Designing a minibinder against the phosphatase SixA

How does a small helical protein fit a site that is both charged and greasy? The target, phosphohistidine phosphatase SixA from Kangiella, presents a pocket of arginines and histidines beside a patch of methionine, proline and tyrosine. Covering such a surface displaces water, and buried polar groups then need new partners. Every structure and binding outcome here comes from computation, with no experimental measurement behind it.

Target sequence: MKVWIMRHGDAPYIDGERQLSESGKQDVAQMSQRLADILKQQELELELMLASPYLRAQQTADIVEQELMNAKVRPFLREQEPLLRSESDPAMTASYVEALPQSTILLVSHMPLVANLLASWLPHQGRYFPTSAIAEIDFEGDKPNLSSFYEPQ

Starting binder: MKPTKKEKEEILEIVKEKVDKEHKEFQEKYGVDPAQALDYFLDYVSGLLEDYKDEEFYKYVKNKIKEMIK

Predicted structure:
């Protein structure tokens, strides 16, 4: 199993609601293109994307899906997952993800959950996620491993 | 829909308690600066306020958090 944890893009208030900014959309597109390159380089297919139901996370997931499709990544399942909300219990979310049947999973979520979810698997390696950042976690060994952490440039 | 005065007071108490409990630990554990800590708590607060759509109360809460984490 390999899991990517992504924080949504920059999302100020726009028209009374938190939505991706133009720079947030650009950062998410850049990170999506990087994810497509990572999948190709590792000879992996993405099987599932779970995204928080909050608008800023859904907008992020929309861009990810569009950019992966543009990069000729095979179609994958996409679902809204309430356990990826910012206020969710990281222990419950970690247990839910671990029980999933898919081998390659992208999670689109928020702070603080993304940091605490990482820390639940890697207690000494929890960290702050800039918007659009992606942590790559490999479960192939005896223990989870943070193999890479990608940030927008 | 906007929160009532009582709901605002309850939300503020929840936020203050979370910041008091977690701010120092988060900064020490992850080595973040105050802007990153603010950003951490604002994503949490946005979840609490999702149903209210009250930008002015969000801004008020944001300023309260800024005062607490300086």
């Amino acid at each position: 199993m390999k899991v990517w944890i992504m924080r949504h893009g920059d999302a100020p208030y726009i028209d009374g609601e938190r939505q991706l900014s133009e720079s947030g959309k650009q950062d998410v597109a850049q990170m999506s293109q990087r994810l497509a390159d990572i999948l190709k380089q590792q000879e992996l297919e993405l099987e599932l994307m779970l995204a928080s139901p909050y608008l800023r996370a859904q907008q992020t997931a929309d861009i990810v899906e569009q950019e992966l499709m543009n990069a000729k990544v095979r179609p994958f399942l996409r679902e809204q997952e309430p356990l990826l909300r910012s206020e969710s219990d990281p222990a419950m979310t970690a247990s839910y993800v671990e029980a999933l049947p898919q081998s390659t999973i992208l999670l689109v979520s928020h702070m603080p959950l993304v940091a605490n979810l990482l820390a639940s698997w890697l207690p000494h390696q929890g960290r702050y996620f800039p918007t659009s950042a992606i942590a790559e976690i490999d479960f192939e060994g005896d223990k989870p491993n943070l193999s890479s952490f990608y940030e927008p440039q | 829909m906007k929160p009532t005065k009582k709901e605002k007071e309850e939300i503020l108490e929840i936020v203050k308690e979370k910041v008091d409990k977690e701010h120092k630990e988060f900064q020490e554990k992850y080595g973040v600066d105050p802007a990153q800590a603010l950003d951490y708590f604002l994503d949490y607060v946005s979840g609490l306020l999702e149903d209210y759509k009250d930008e002015e109360f969000y801004k008020y809460v944001k300023n309260k958090i800024k005062e607490m984490i300086k």

The binder's second helix lies across the site, with its Asp39 and Asp43 facing target arginines, while the first and third helices touch the flanks. Each step mutates the working design, meaning the best so far.

1. Would Ser46Leu/Glu50Leu be a gain or a loss for binding? Result: a predicted loss. Binder Ser46 hydrogen-bonds to target Arg18, and binder Glu50 forms a salt bridge with target Arg56 while resting against Tyr54. Leucine can supply neither polar interaction, a plausible cause, although the variant cannot be placed reliably on the target.

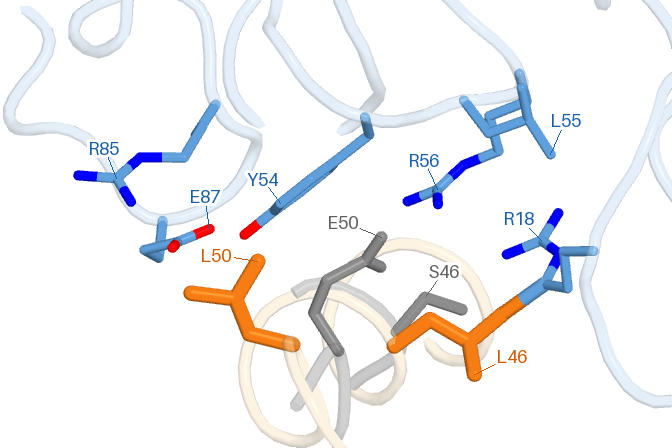
Ser46Leu/Glu50Leu near target Arg18, Tyr54 and Arg56, with old side chains gray, new ones orange and target residues blue. Dashes in these pictures mark polar contacts in a single prediction; the discussion ignores those that don't recur across predictions.

2. Does Ser46Asn/Gly47Arg/Glu55Ala do anything to binding at all? Result: yes, it greatly weakens predicted binding. Originally, these binder positions meet target Arg18, Tyr54 and Tyr13 respectively, Gly47 through a backbone hydrogen bond. The variant finds no convincing fit. Arginine may crowd an already positive site, but the three effects cannot be separated.

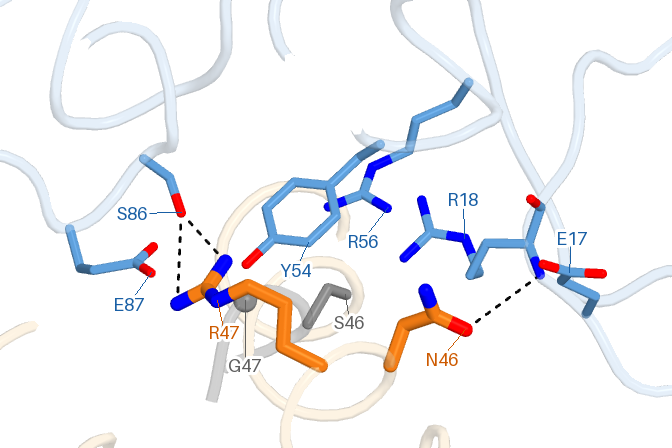
Ser46Asn/Gly47Arg near target Arg18, Tyr54 and Arg56.

3. Imagine the working design with only Phe26Asn/Gly47Leu changed. How would its affinity compare? Result: lower predicted affinity. Binder Phe26 lies against target Met111 and Tyr128, a greasy surface ill suited to asparagine, and leucine adds bulk where the binder's backbone approaches target Tyr54. Either could matter, as the new arrangement is uncertain.

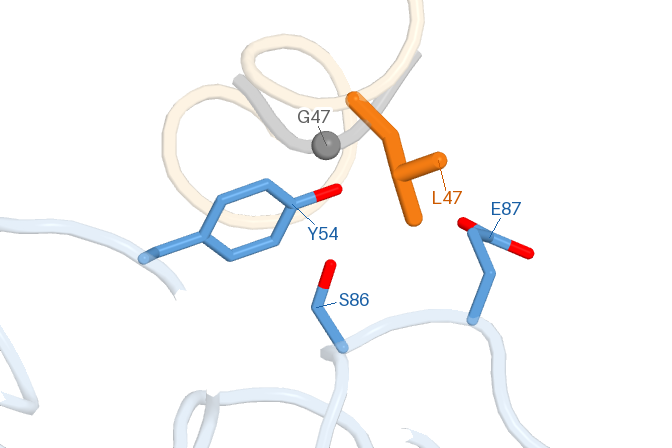
Gly47Leu beside target Tyr54, Ser86 and Glu87.

4. In the model, does Asp39Trp/Asp43Thr/Gly47Phe tighten or loosen the complex? Result: it loosens it greatly. Binder Asp39 pairs with target Arg7, while binder Asp43 pairs with target Arg7, Arg18 and Arg56 and hydrogen-bonds to His8. No dependable placement survives. Removing both charges probably leaves the pocket uncompensated, and phenylalanine may add crowding.

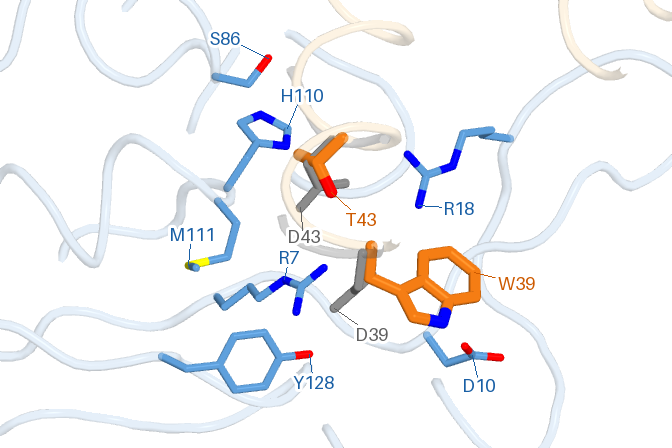
Asp39Trp/Asp43Thr laid onto the earlier design's pose, near target Arg7, Arg18 and Tyr128.

5. What is the net effect of Phe26Tyr/Ser46Ala? Result: essentially none on predicted binding, so the starting design stays. The binder's new Tyr26 touches target Met111 but no longer Tyr128. Its Ala46 still rests on target Arg18 without serine's hydrogen bond, which suggests that bond is dispensable.

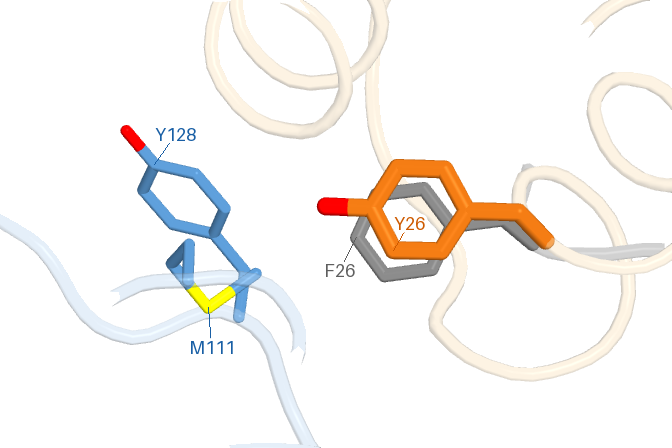
Phe26Tyr beside target Met111 and Tyr128.

6. Would Tyr30Glu/Tyr44Gln be a gain or a loss? Result: a computed loss. Binder Tyr30 covers target Gly126 and Arg127, and binder Tyr44 covers target Glu87 and Pro112. Flexible polar side chains probably replace these broad rings poorly, though the variant's own contacts remain unresolved.

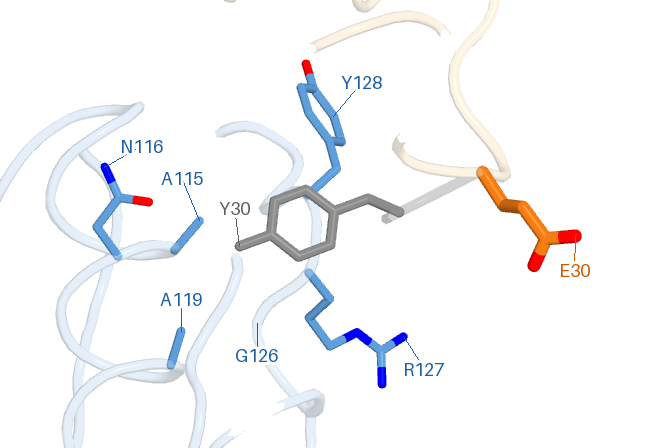
Tyr30Glu near target Ala119, Gly126 and Arg127.

7. Does Tyr40Met/Ser46Ala affect binding at all? Result: yes, it strengthens predicted binding, and both mutations enter the working design. Binder residue 40 keeps target Met111 and trades Pro112 for Tyr128, while binder Ala46 stays against target Arg18. The binder's Phe26 shifts from target Met111 to Pro112, and its Tyr30 reaches target Ala119. Flexible methionine may let the neighbouring rings settle, although it is not tested alone.

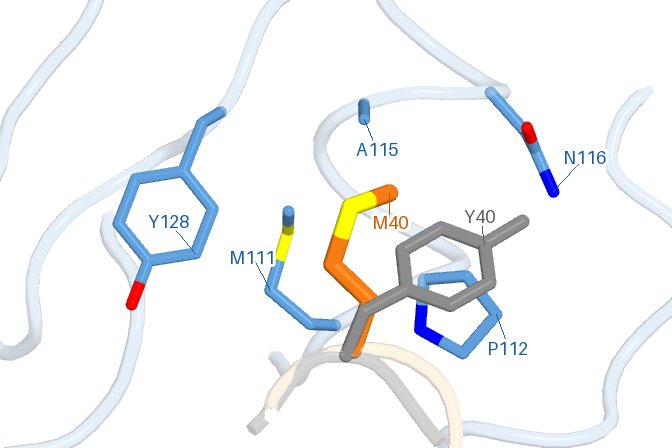
Tyr40Met among target Met111, Pro112 and Tyr128.

8. Suppose only Phe26Pro/Gln36Asn is changed. How would affinity compare? Result: it is expected to be lower. Binder residue 36 still touches target Tyr128, but binder residue 26 leaves target Pro112, and binder Tyr30 loses target Ala119. Proline removes an aromatic surface and may also distort the first helix.

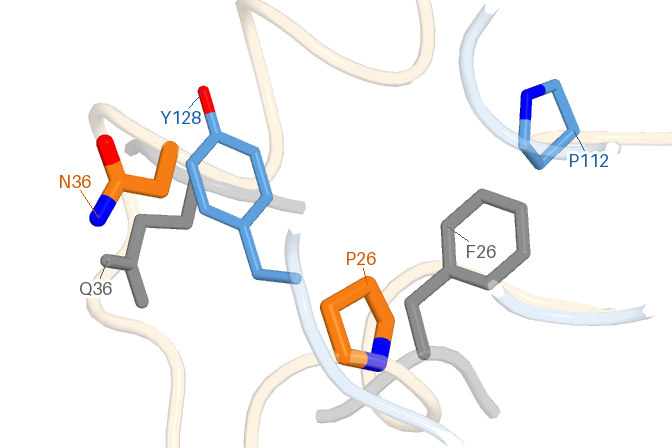
Phe26Pro/Gln36Asn with target Pro112 and Tyr128.

9. Does Ala46Asp/Gly47Asn tighten or loosen the modelled complex? Result: it loosens it. Yet binder Asp46 gains a salt bridge to target Arg18, and binder Asn47 hydrogen-bonds to target Arg56 and Ser86. The backbone bond to target Tyr54 disappears, as does binder Tyr30's contact with target Ala119. The new bonds may not repay these losses and the cost of shedding water.

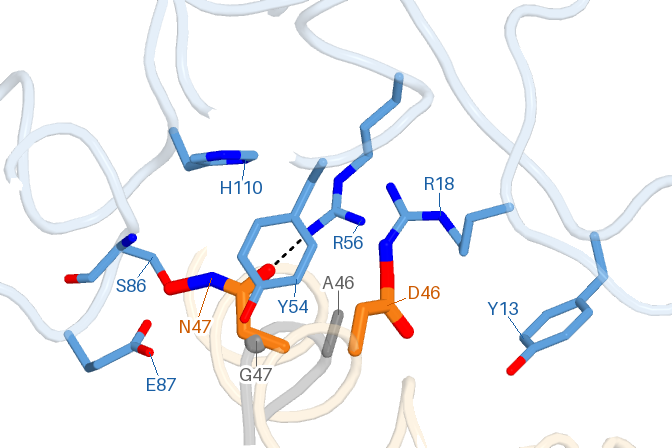
Ala46Asp/Gly47Asn among target Arg18, Tyr54, Arg56 and Ser86.

10. What is the net effect of Met40Phe/Gly47Lys? Result: a large net loss in predicted binding. A rigid ring replaces the methionine lying against target Met111 and Tyr128, and lysine brings bulk and positive charge near target Tyr54. Either may interfere, but the model offers no trustworthy geometry to decide between them.

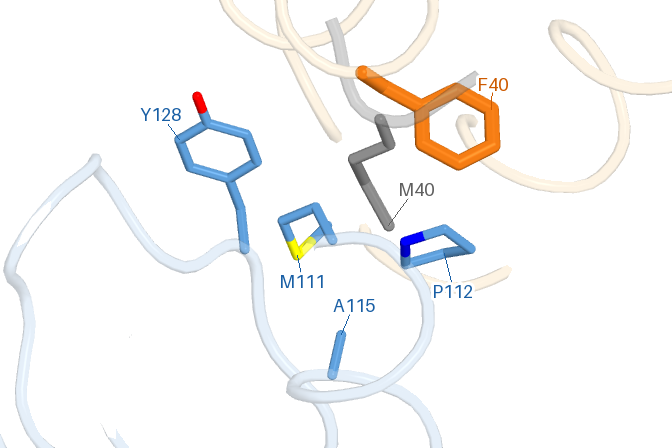
Met40Phe near target Met111, Pro112 and Tyr128.

11. Would Phe26Tyr/Ile65Val be a gain or a loss? Result: a large predicted gain, and both mutations are carried forward. Binder Tyr26 retains target Pro112 and adds a hydrogen bond to Asn116. The binder's Met40 gains target Pro112, and its Asp43 nestles against target His8 and Histidine 110. Unlike in step 5, methionine occupies binder position 40, perhaps letting the tyrosine reach its partner. Binder residue 65 makes no lasting target contact in either form, but could contribute indirectly.

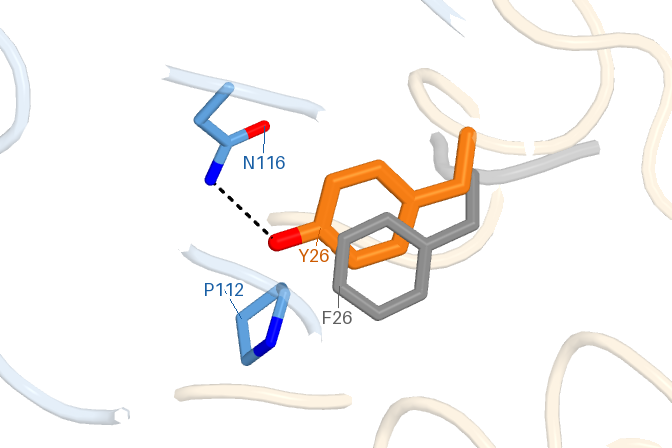
Phe26Tyr beside target Pro112 and Asn116.

12. Does Met40Tyr/Lys53His do anything to binding? Result: yes, it sharply weakens it in the model. Binder Tyr40 hydrogen-bonds to target Asn116 but gives up Tyr128, and the binder's Tyr26 and Tyr30 lose target Pro112 and Ala119 respectively. Binder His53 only grazes target Glu17, where lysine makes a salt bridge. Disturbed packing and the lost charge pair probably both count.

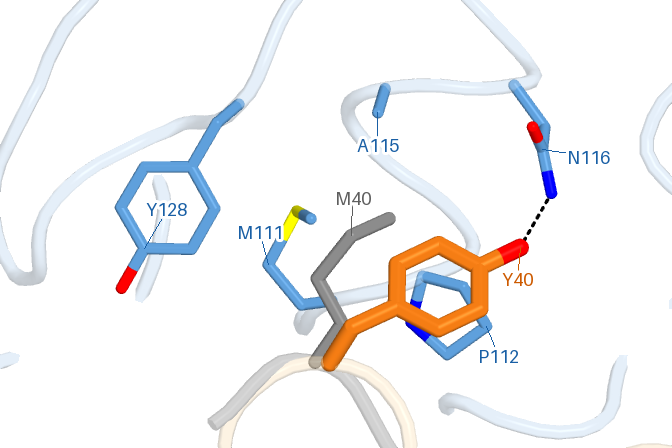
Met40Tyr among target Met111, Pro112, Asn116 and Tyr128.

13. Imagine a version differing only by Asp54Ile/Tyr58Ile. How would its affinity compare? Result: far lower predicted affinity. Binder Asp54 merely brushes target Tyr13, whereas binder Tyr58 leans on that ring and hydrogen-bonds to target Arg18. Isoleucine lacks both ring and hydroxyl, and the mutation at 54 may alter the binder's loop. The variant's placement is too uncertain to confirm either explanation.

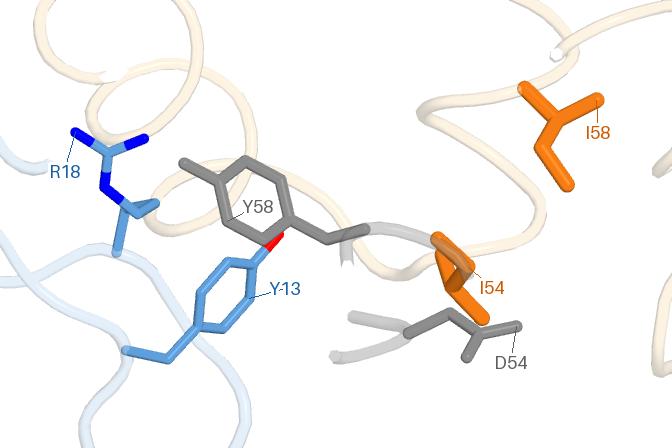
Asp54Ile/Tyr58Ile laid onto the earlier design's pose, beside target Tyr13 and Arg18.

14. Does Asp39Gly/Leu49Lys tighten or loosen the modelled complex? Result: it loosens it greatly, leaving no clear binding arrangement. Glycine cannot reproduce binder Asp39's salt bridge to target Arg7 or its hydrogen bond to target Tyr128. Binder Leu49 has no consistent target contact, so lysine there might instead unsettle the fold.

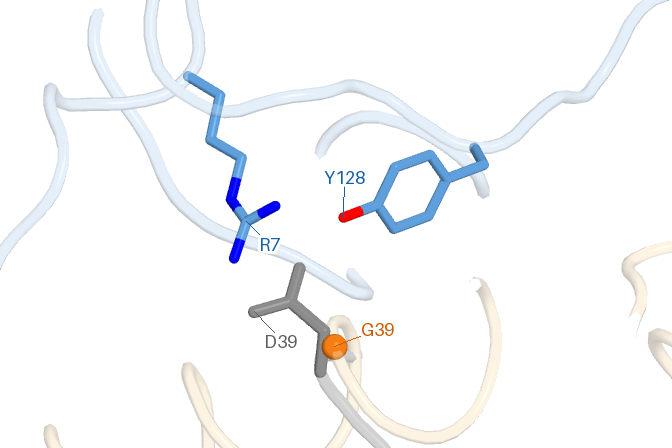
Asp39Gly laid onto the earlier design's pose, near target Arg7 and Tyr128.

15. What is the net effect of Glu50Val/Lys53Asn? Result: a net loss in computed binding. Binder Val50 still touches target Tyr54 but forfeits the salt bridge to Arg56 and the hydrogen bond to Leu55's backbone. Binder Asn53 skims target Gly16 and no longer pairs with Glu17. Packing alone apparently cannot replace these charges.

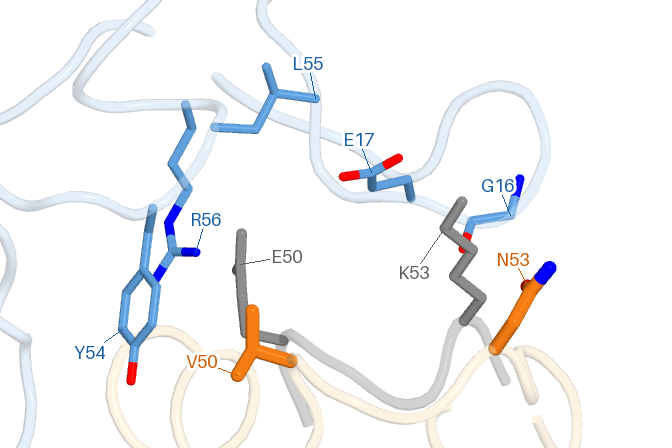
Glu50Val/Lys53Asn near target Glu17, Tyr54, Leu55 and Arg56.

16. Would Lys29Arg/Asp33Asn/Pro34Lys be a gain or a loss? Result: a predicted gain, and all three are kept. Binder Lys29 only brushes target Gly126, whereas arginine hydrogen-bonds to the backbone of target Pro123, plausibly securing the interface's edge. Binder residues 33 and 34 make no sustained target contact before or after, though indirect contributions remain possible.

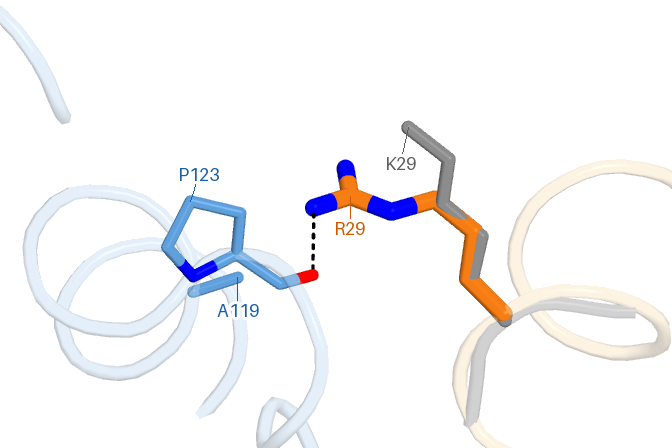
Lys29Arg near target Ala119 and Pro123.

The best design overall is that of step 16. It carries Phe26Tyr/Lys29Arg/Asp33Asn/Pro34Lys/Tyr40Met/Ser46Ala/Ile65Val, has a confidently modelled interface, and is predicted to bind far better than the start.

Final binder: MKPTKKEKEEILEIVKEKVDKEHKEYQERYGVNKAQALDMFLDYVAGLLEDYKDEEFYKYVKNKVKEMIK

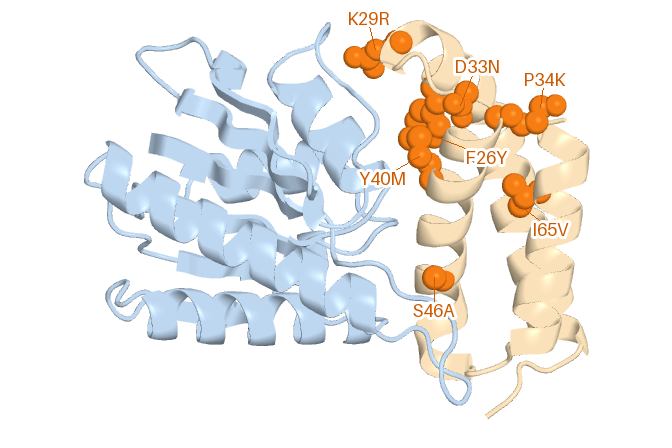
The final complex, with the target pale blue, the binder pale orange and side chains that differ from the start as orange spheres.

So what does this target want? The predictions favor an acidic central helix, with binder Asp39 facing target Arg7, binder Asp43 among target Arg7, His8 and Arg56, and binder Glu50 also pairing with target Arg56. Over the greasy patch they favor flexible Met40 on the binder, together with its Tyr26 and Tyr30, whose rings supply packing and whose hydroxyls can reach target Asn116. Around the edges, they favor the binder's aromatic Tyr44 and Tyr58 and basic Arg29 and Lys53, while alanine suffices at 46.

They disfavor removing those acids, stripping away the rings, or putting proline at binder position 26. Glycine looks safest at binder position 47: every replacement tried accompanies a predicted loss, although always alongside other mutations.